# A nanobody against a RelE/ParE family toxin

An arginine projects from one helix of this site, its long stem and positively charged tip set among alanines, leucines and other charged residues. It belongs to the target, a RelE/ParE family toxin from a type II toxin-antitoxin system of Myxococcota.

Target sequence: MKRARIRLTVDAARQARDAAAWWIENRPAAPSLFREELAALLNLLRTAPEVGAPHAHRRIKGVRRAPLPTSRYLVYYMYDPSAGEVLVLAVWSALRGRPPRLSLK

Starting nanobody (VHH) sequence: EVQLVESGGGLVQPGRSLTLSCAASGFMVLLYNMGWYRQAPGKQRELVAAIGLLKTNYADSVKGRFTISRDNAKNSIYLQMNSLRPEDTALYYCAAGFNIDNPSYWGQGTQVTVSS

Structure prediction before any mutation:
């Protein structure tokens, strides 16, 4: 069974770190909840990278989006089956009211 | 499959330095509290250094001599050990979890021996 490797863009990694820090500081009853949910989703994407819903984007084709169960974040990613890679483009709060800008870098 | 692979141990003279490395696979170190533990023969395993998202912690016996660091791009953590003493002799383990007091993942360990 092949597993896809997971990579985050610079922006996605920063967004994930910022969200994790926010949860530690602002949700003391469940400070690791965001990290647990994100880690579980990324692990699922290693073996089932196509579980996320297709998401239309003007410039980037093949974008998928998956929600985290309770932390109210959305994970935007692409899957390249020939390279065996999942590229996470954004980790974005569903509460912001606008979609994230997406970059391949 | 999760793996933590330590390296960099060895035999060194007192006062010298070593850098331990721990390469992680199967998870992103970015998301985890990570740490170095050590166990000398006949003693309990003890936390040496921990690195989380917001803070780092050190055992009193190593403060000022050891530095833990994280490189998210290489998915690795390191322990810079300076001014080594014979009492630093131990098997050093890398560990990861959301609660550093009860890590979910452990490496196999790398031996550090400080002796004349």
């Amino acid at each position: 069974m092949k597993r896809a490797r997971i990579r985050l863009t610079v922006d996605a990694a920063r967004q994930a770190r910022d969200a994790a820090a926010w949860w530690i500081e602002n949700r003391p009853a469940a400070p690791s909840l965001f990290r647990e949910e994100l880690a579980a989703l990324l692990n699922l994407l290693r073996t089932a990278p196509e579980v996320g819903a297709p998401h239309a984007h003007r410039r980037i084709k093949g974008v998928r989006r998956a929600p985290l169960p309770t932390s109210r974040y959305l994970v935007y990613y692409m899957y390249d089956p020939s390279a065996g890679e999942v590229l996470v483009l954004a980790v974005w709060s569903a509460l912001r009211g606008r979609p994230p800008r997406l970059s391949l870098k | 499959e999760v793996q933590l692979v330590e390296s960099g141990g060895g035999l060194v003279q007192p006062g010298r330095s070593l850098t331990l490395s721990c390469a992680a696979s199967g998870f992103m170190v970015l998301l985890y509290n990570m740490g170095w533990y050590r166990q000398a023969p006949g003693k309990q395993r003890e936390l040496v250094a921990a690195i989380g998202l917001l803070k780092t912690n050190y055992a009193d016996s190593v403060k000022g001599r050891f530095t833990i660091s994280r490189d998210n791009a290489k998915n690795s953590i390191y322990l810079q050990m300076n001014s080594l003493r014979p009492e630093d002799t131990a098997l050093y383990y890398c560990a990861a979890g959301f609660n550093i007091d009860n890590p979910s993942y452990w490496g196999q360990g790398t031996q550090v021996t400080v002796s004349s």

Every structure and every effect on binding here is a computed estimate, plausible perhaps, but never measured. Each trial makes one swap in the reference, meaning the best design so far, and is compared with it. Numbering is sequential along each chain and follows no antibody scheme. CDR1, CDR2 and CDR3 are the nanobody's binding loops.

## The helical face and the strand beside it

Is phenylalanine 98 to histidine, in CDR3, a good idea or a bad idea for binding? A bad idea, as predicted binding drops. The binder's Phe98 rests against Ser32, Arg35 and Glu36 on a target helix, while the histidine variant cannot be placed reliably. A smaller, more polar ring probably covers the carbon portions of those side chains less well.

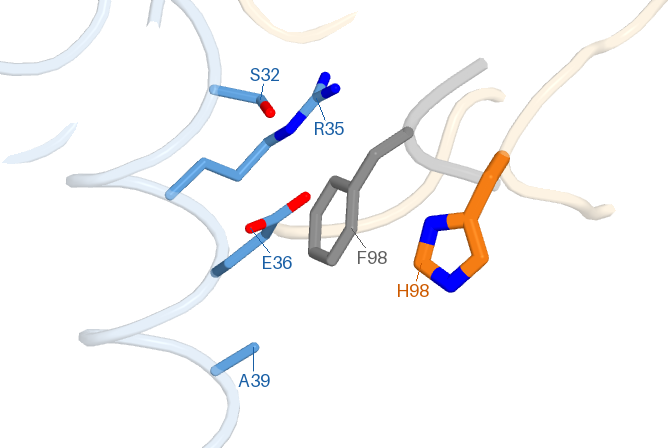
Phenylalanine 98 to histidine, with the old side chain in gray, the new one in orange, and target residues Ser32, Arg35, Glu36 and Ala39 in blue. These views use one predicted model apiece and draw its polar contacts as dashes; a bond that most other predictions lack is treated as absent in the text.

Which way does asparagine 33 to tryptophan, in CDR1, shift affinity? Downward, and the predicted loss is large. The binder's Asn33 makes a hydrogen bond to the target's Arg35. With tryptophan, no convincing complex emerges. Its bulky ring has no oxygen to accept that bond, which may explain the loss.

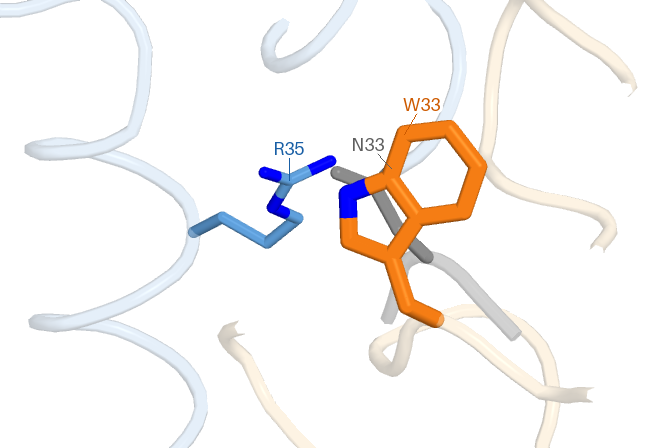
Asparagine 33 to tryptophan, beside the target's Arg35.

Is the leucine 30 to phenylalanine variant going to bind worse? No, it is predicted to bind better. In CDR1, Leu30 only grazes the target's Leu8, Ala13, Ala16 and Arg17. Phenylalanine settles against Leu8 on the strand and Ala16 on the helix, and the binder's Met28 gains contact with Leu8 too. The larger ring seems to fill nonpolar space that leucine leaves open. This variant becomes the reference.

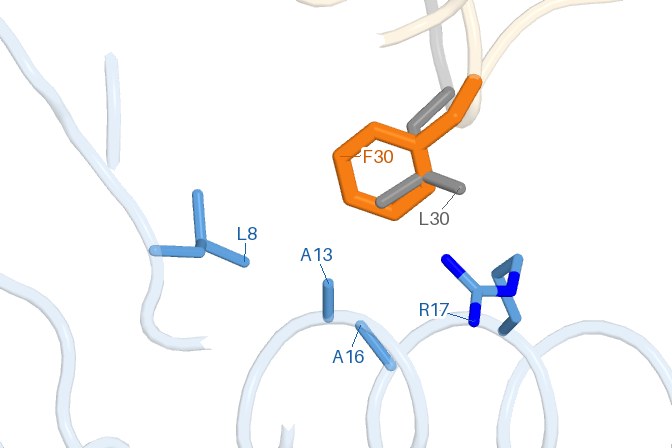
Leucine 30 to phenylalanine, among the target's Leu8, Ala13, Ala16 and Arg17.

How about phenylalanine 30 to tyrosine: good idea or bad? Bad, with a steep fall in predicted binding. Where Phe30 meets the target's Leu8 and Ala16, tyrosine yields no dependable arrangement. The only addition is a hydroxyl, which would presumably be costly to bury against these nonpolar residues. The reference keeps Phe30.

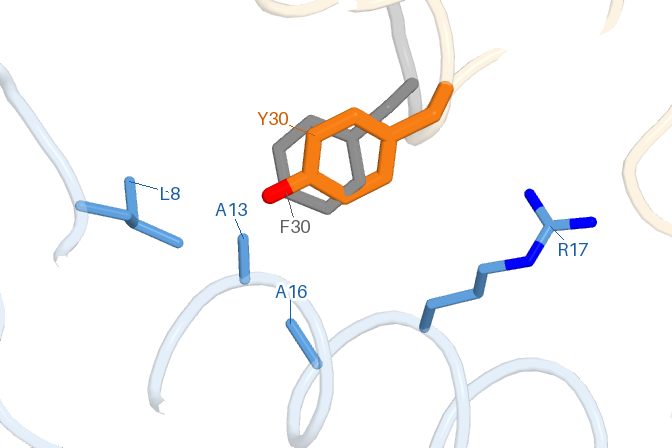
Phenylalanine 30 to tyrosine, with the target's Leu8, Ala13, Ala16 and Arg17.

In which direction does phenylalanine 98 to leucine move affinity? Sharply downward, by the prediction. The binder's ring lies across the target's Ser32, Arg35 and Glu36, and with leucine the nanobody's position becomes uncertain. Since leucine is also hydrophobic, the breadth and flatness of the ring probably matter as well.

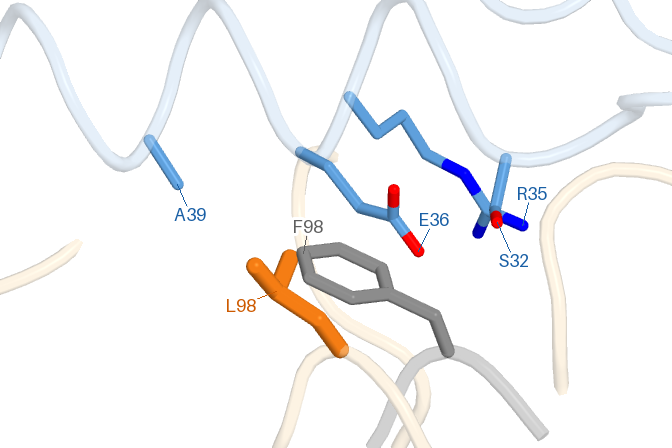
Phenylalanine 98 to leucine, facing the target's Ser32, Arg35, Glu36 and Ala39.

Will the leucine 31 to tryptophan variant bind worse? Yes, it is expected to be far worse. Leu31 in CDR1 touches the target's Leu38 and Ala39 and has a backbone hydrogen bond to Arg35. The variant finds no clear fit. A side-chain swap keeps the backbone atoms, but so large a ring could push them away from their partner.

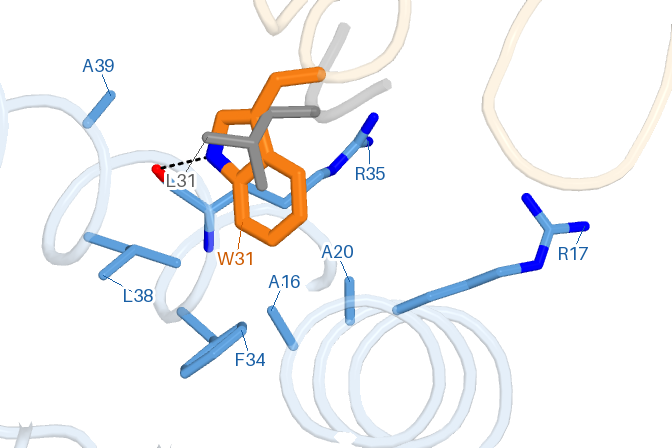
Leucine 31 to tryptophan, amid target residues including Ala16, Arg35, Leu38 and Ala39.

## The start of CDR1

Is methionine 28 to phenylalanine a good idea or a bad one? Neither, really: predicted binding holds steady. The binder's Met28 touches the target's Leu8, and phenylalanine keeps that contact while reaching Ile6 and Leu42. Leu54 in CDR2 also picks up the target's Glu25. These added contacts bring no clear gain, for reasons they do not reveal, and Met28 stays.

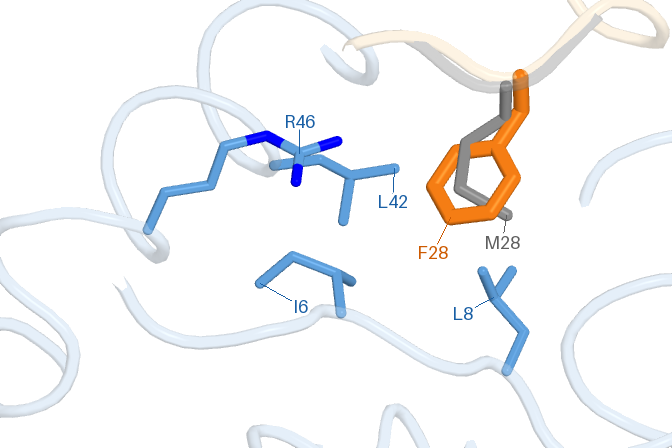
Methionine 28 to phenylalanine, near the target's Ile6, Leu8, Leu42 and Arg46.

Where does phenylalanine 27 to tryptophan send affinity? Upward, according to the prediction. The binder's Phe27 merely brushes the target's Arg46, whereas tryptophan lies against Ile6 on the strand and Ala39, Leu42 and Asn43 on the helix. Its double ring appears broad enough to bridge the two.

The rest of the loop adjusts. The binder's Met28 trades the target's Leu8 for Leu38 and Ala39, its Phe30 trades Leu8 for Ala13, and its Leu31 lets go of Leu38. The gain may therefore reflect the whole loop's new seating. Trp27 joins Phe30 in the reference.

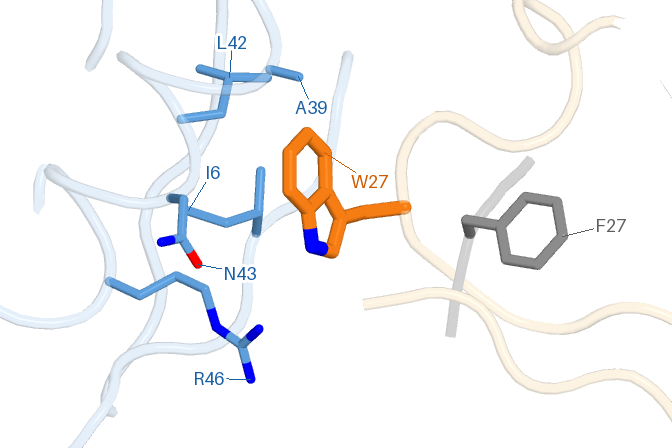
Phenylalanine 27 to tryptophan, with the old binder laid onto the new pose beside the target's Ile6, Ala39, Leu42, Asn43 and Arg46.

With Trp27 next door, does methionine 28 to phenylalanine make binding worse? Yes, modelled binding is worse. The binder's Met28 now sits against the target's Leu38 and Ala39, and phenylalanine meets Ala39 and Leu42 instead. Trp27 already covers much of the surface that this ring reaches in the earlier trial, so flexible methionine may suit the remaining space better, and it is kept. A neutral swap can turn costly when a neighbor changes.

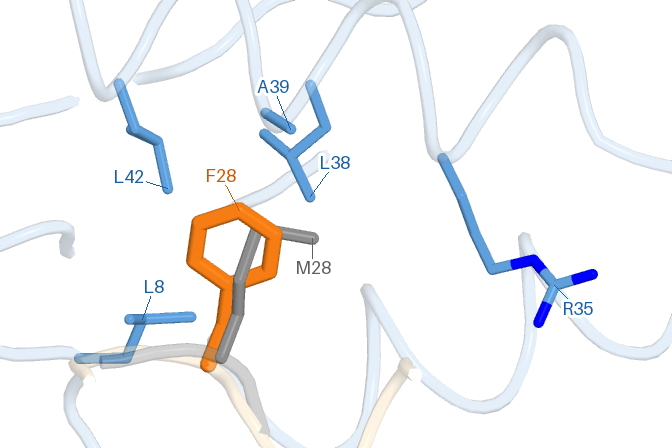
Methionine 28 to phenylalanine, alongside the target's Leu8, Arg35, Leu38, Ala39 and Leu42.

## Around the target's Arg35

Phenylalanine 98 to tyrosine: good or bad for binding? Bad, and the computed drop is large. The binder's Phe98 still covers the target's Ser32, Arg35 and Glu36, but the tyrosine variant has no trustworthy placement. Taken with histidine and leucine, this suggests a need for a nonpolar ring with little room at its tip.

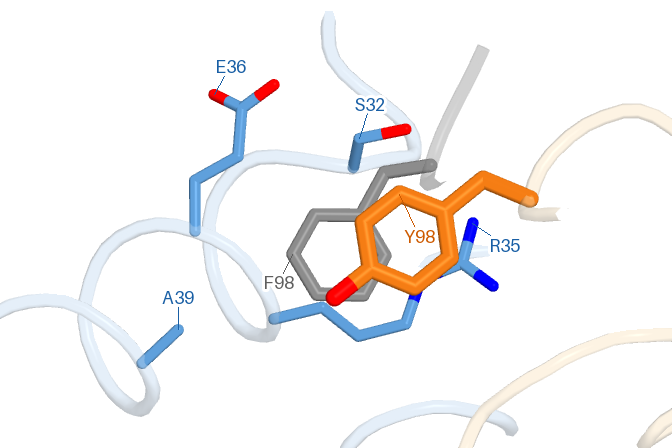
Phenylalanine 98 to tyrosine, opposite the target's Ser32, Arg35, Glu36 and Ala39.

Which way does leucine 31 to tyrosine take affinity? A long way down, as modelled. In this reference, Leu31 nestles against the target's Ala16, Arg17 and Arg35 and keeps its backbone hydrogen bond to Arg35. Tyrosine leaves the complex unresolved. Like tryptophan, it may be too long and rigid for this spot between helices.

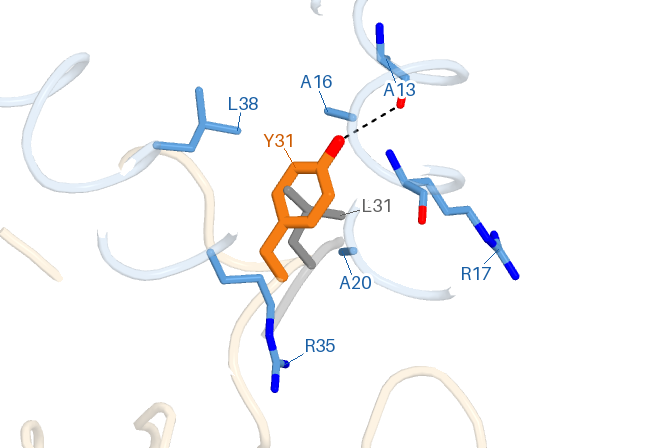
Leucine 31 to tyrosine, among target residues including Ala16, Arg17, Arg35 and Leu38.

Is the leucine 31 to alanine variant going to bind worse? Yes, far worse in the prediction. No reliable binding geometry appears, and alanine's methyl group probably falls short of the target's Ala16, Arg17 and Arg35, which leucine reaches. With larger and smaller replacements both faring poorly, the position seems to need a close match in size.

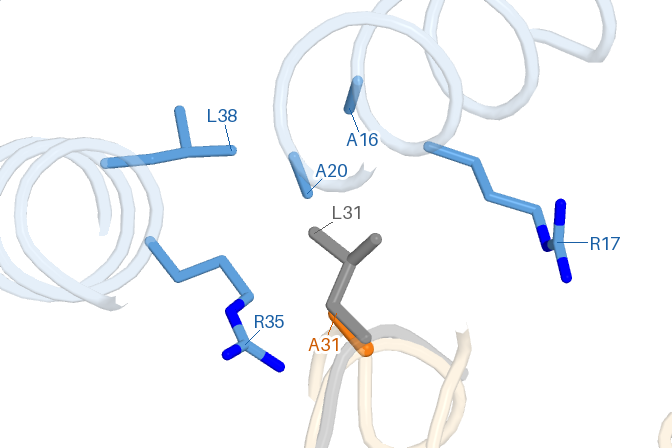
Leucine 31 to alanine, with the variant laid onto the earlier design's pose near the target's Ala16, Arg17, Ala20, Arg35 and Leu38.

What about asparagine 33 to aspartate, a good idea or a bad one? A good idea, as predicted affinity rises. The hydrogen bond to the target's Arg35 becomes a salt bridge. Aspartate has nearly the shape of asparagine and adds a negative charge opposite the arginine. That apparently outweighs the packing lost between the binder's Leu31 and the target's Arg35, and between the binder's Phe98 and the target's Ser32. Asp33 is carried into the reference.

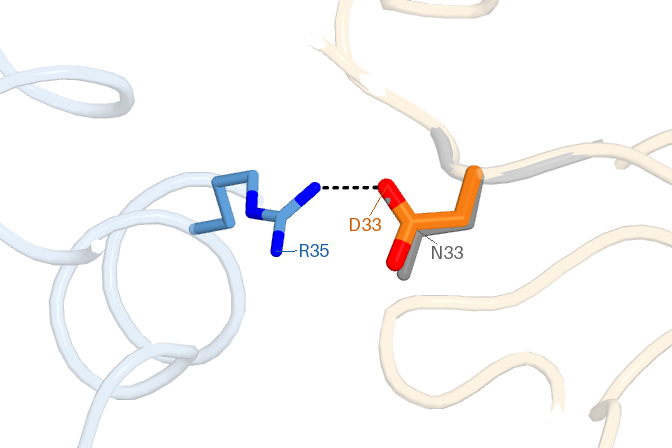
Asparagine 33 to aspartate, next to the target's Arg35.

## CDR2 and the neighboring end of CDR1

In which direction does leucine 53 to phenylalanine, in CDR2, shift affinity? Downward, by a wide predicted margin. The binder's Leu53 leans on the target's Ala20 and Ile24 and makes a backbone hydrogen bond to Arg17. Phenylalanine touches Arg17, Ala20, Ala21, Ile24 and Arg35, but the hydrogen bond disappears and the binder's Trp27 loses the target's Ile6. The ring may win its wider contact by nudging the nanobody out of place.

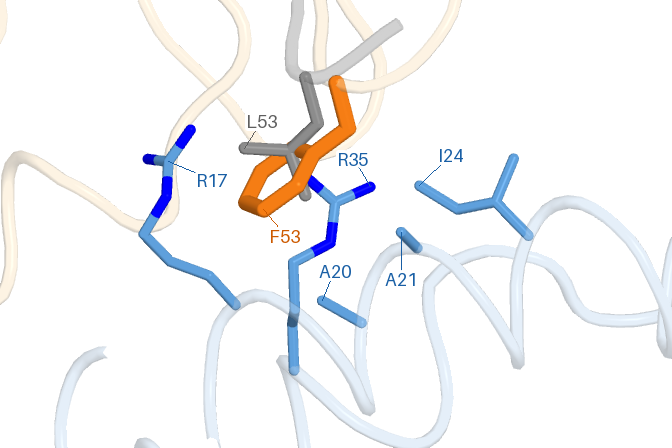
Leucine 53 to phenylalanine, with the target's Arg17, Ala20, Ala21, Ile24 and Arg35.

Now that the binder carries Asp33, does leucine 31 to tyrosine weaken binding? Yes, it is predicted to weaken it greatly. Tyrosine retains contact with the target's Ala16 and the backbone hydrogen bond to Arg35, while exchanging packing against Arg17 for Arg35 and Leu38. Elsewhere, the binder's Met28 loses the target's Leu38 and Ala39, and its Phe30 loses Ala13. Making room for the ring seems to unseat its neighbors in CDR1.

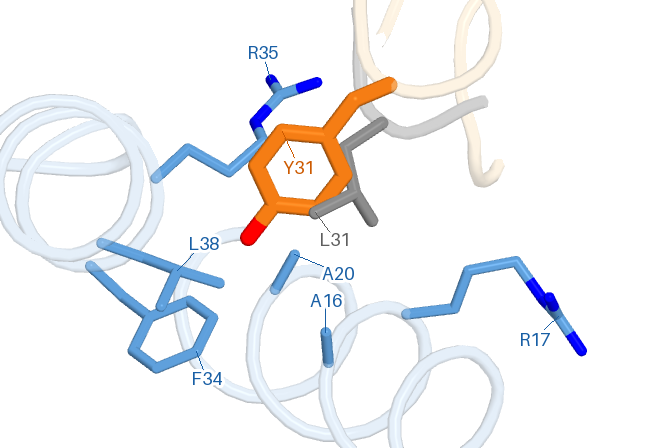
Leucine 31 to tyrosine, surrounded by target residues including Ala16, Arg17, Arg35 and Leu38.

Is aspartate 33 to isoleucine a good move or a bad one? A bad one, with computed binding falling sharply. The binder's Asp33 pairs with the target's Arg35, and the isoleucine variant cannot be positioned with any certainty. Like tryptophan here, isoleucine offers the arginine neither a negative charge nor an accepting oxygen, which is a likely cause.

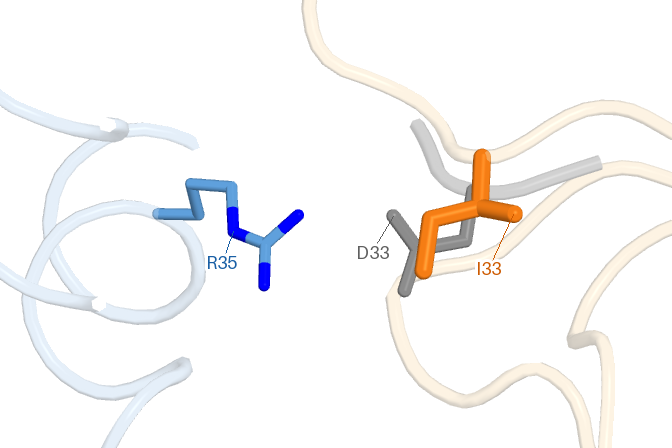
Aspartate 33 to isoleucine, by the target's Arg35.

Which way does leucine 53 to aspartate push affinity? Downward, and the expected loss is large. Leucine covers the target's Ala20 and Ile24 beside its backbone hydrogen bond to Arg17, while aspartate gives no credible complex. Despite the arginines nearby, this side chain faces a nonpolar patch, where a carboxylate would probably shed its water for little return. The reference keeps Leu53.

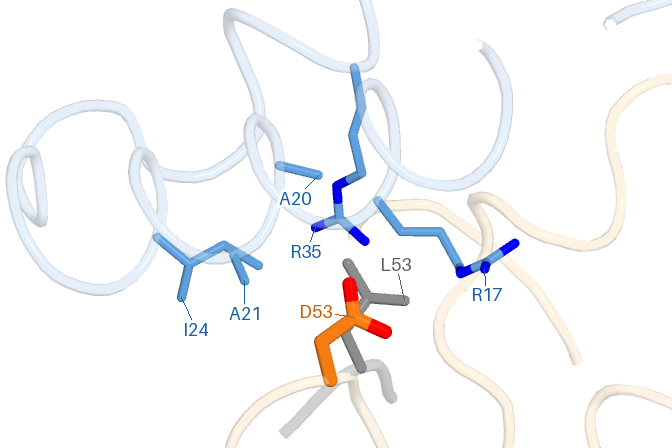
Leucine 53 to aspartate, near the target's Arg17, Ala20, Ala21, Ile24 and Arg35.

## The whole interface

The best design of the series combines phenylalanine 27 to tryptophan, leucine 30 to phenylalanine and asparagine 33 to aspartate. It is predicted to bind far better than the start, and its interface is modelled with confidence.

Final nanobody sequence: EVQLVESGGGLVQPGRSLTLSCAASGWMVFLYDMGWYRQAPGKQRELVAAIGLLKTNYADSVKGRFTISRDNAKNSIYLQMNSLRPEDTALYYCAAGFNIDNPSYWGQGTQVTVSS

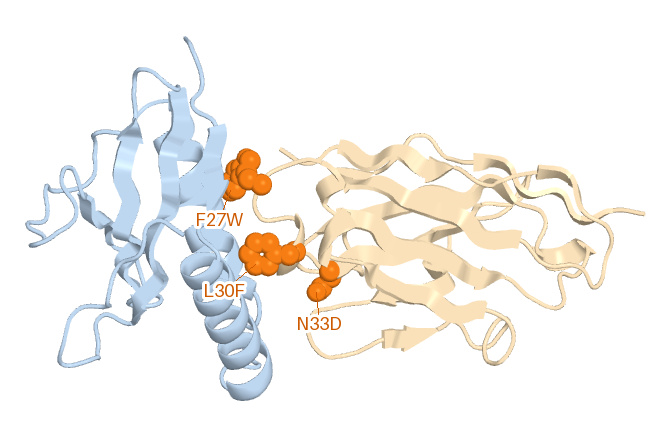
The whole final complex, with the target in pale blue, the binder in pale orange and the side chains that differ from the start as orange spheres.

So what does this target want from a binder? The predictions favor closely fitted hydrophobic side chains around a charge pair. In CDR1, that means a broad tryptophan at 27 spanning the target's Ile6 and its helix from Ala39 to Arg46, with a flexible methionine beside it at 28. They also favor phenylalanine at 30 against the target's Ala13, leucine at 31 against Ala16 and Arg17, and a short, negative aspartate at 33 facing Arg35.

In the other loops, the preferred residues are leucine at 53 over the target's Ala20 and Ile24, and phenylalanine at 98 over Arg35, Glu36 and Ala39. Backbone hydrogen bonds link the binder's Leu31 and Leu53 to the target's Arg35 and Arg17, respectively. The binder's Leu54 also touches the target's Ile24 and Glu25, and its framework Glu1 forms salt bridges with the target's Arg3 and Arg46, though no trial tests either position.

The predictions argue against a ring hydroxyl at binder positions 30 and 98, histidine or leucine at 98, and nonpolar bulk at 33. They likewise disfavor aromatic rings at 31 and 53, alanine at 31, aspartate at 53, and phenylalanine at 28 once Trp27 is present. A swap that touches more of the target can still rank lower, so each new contact needs weighing against what the rest of the binder gives up.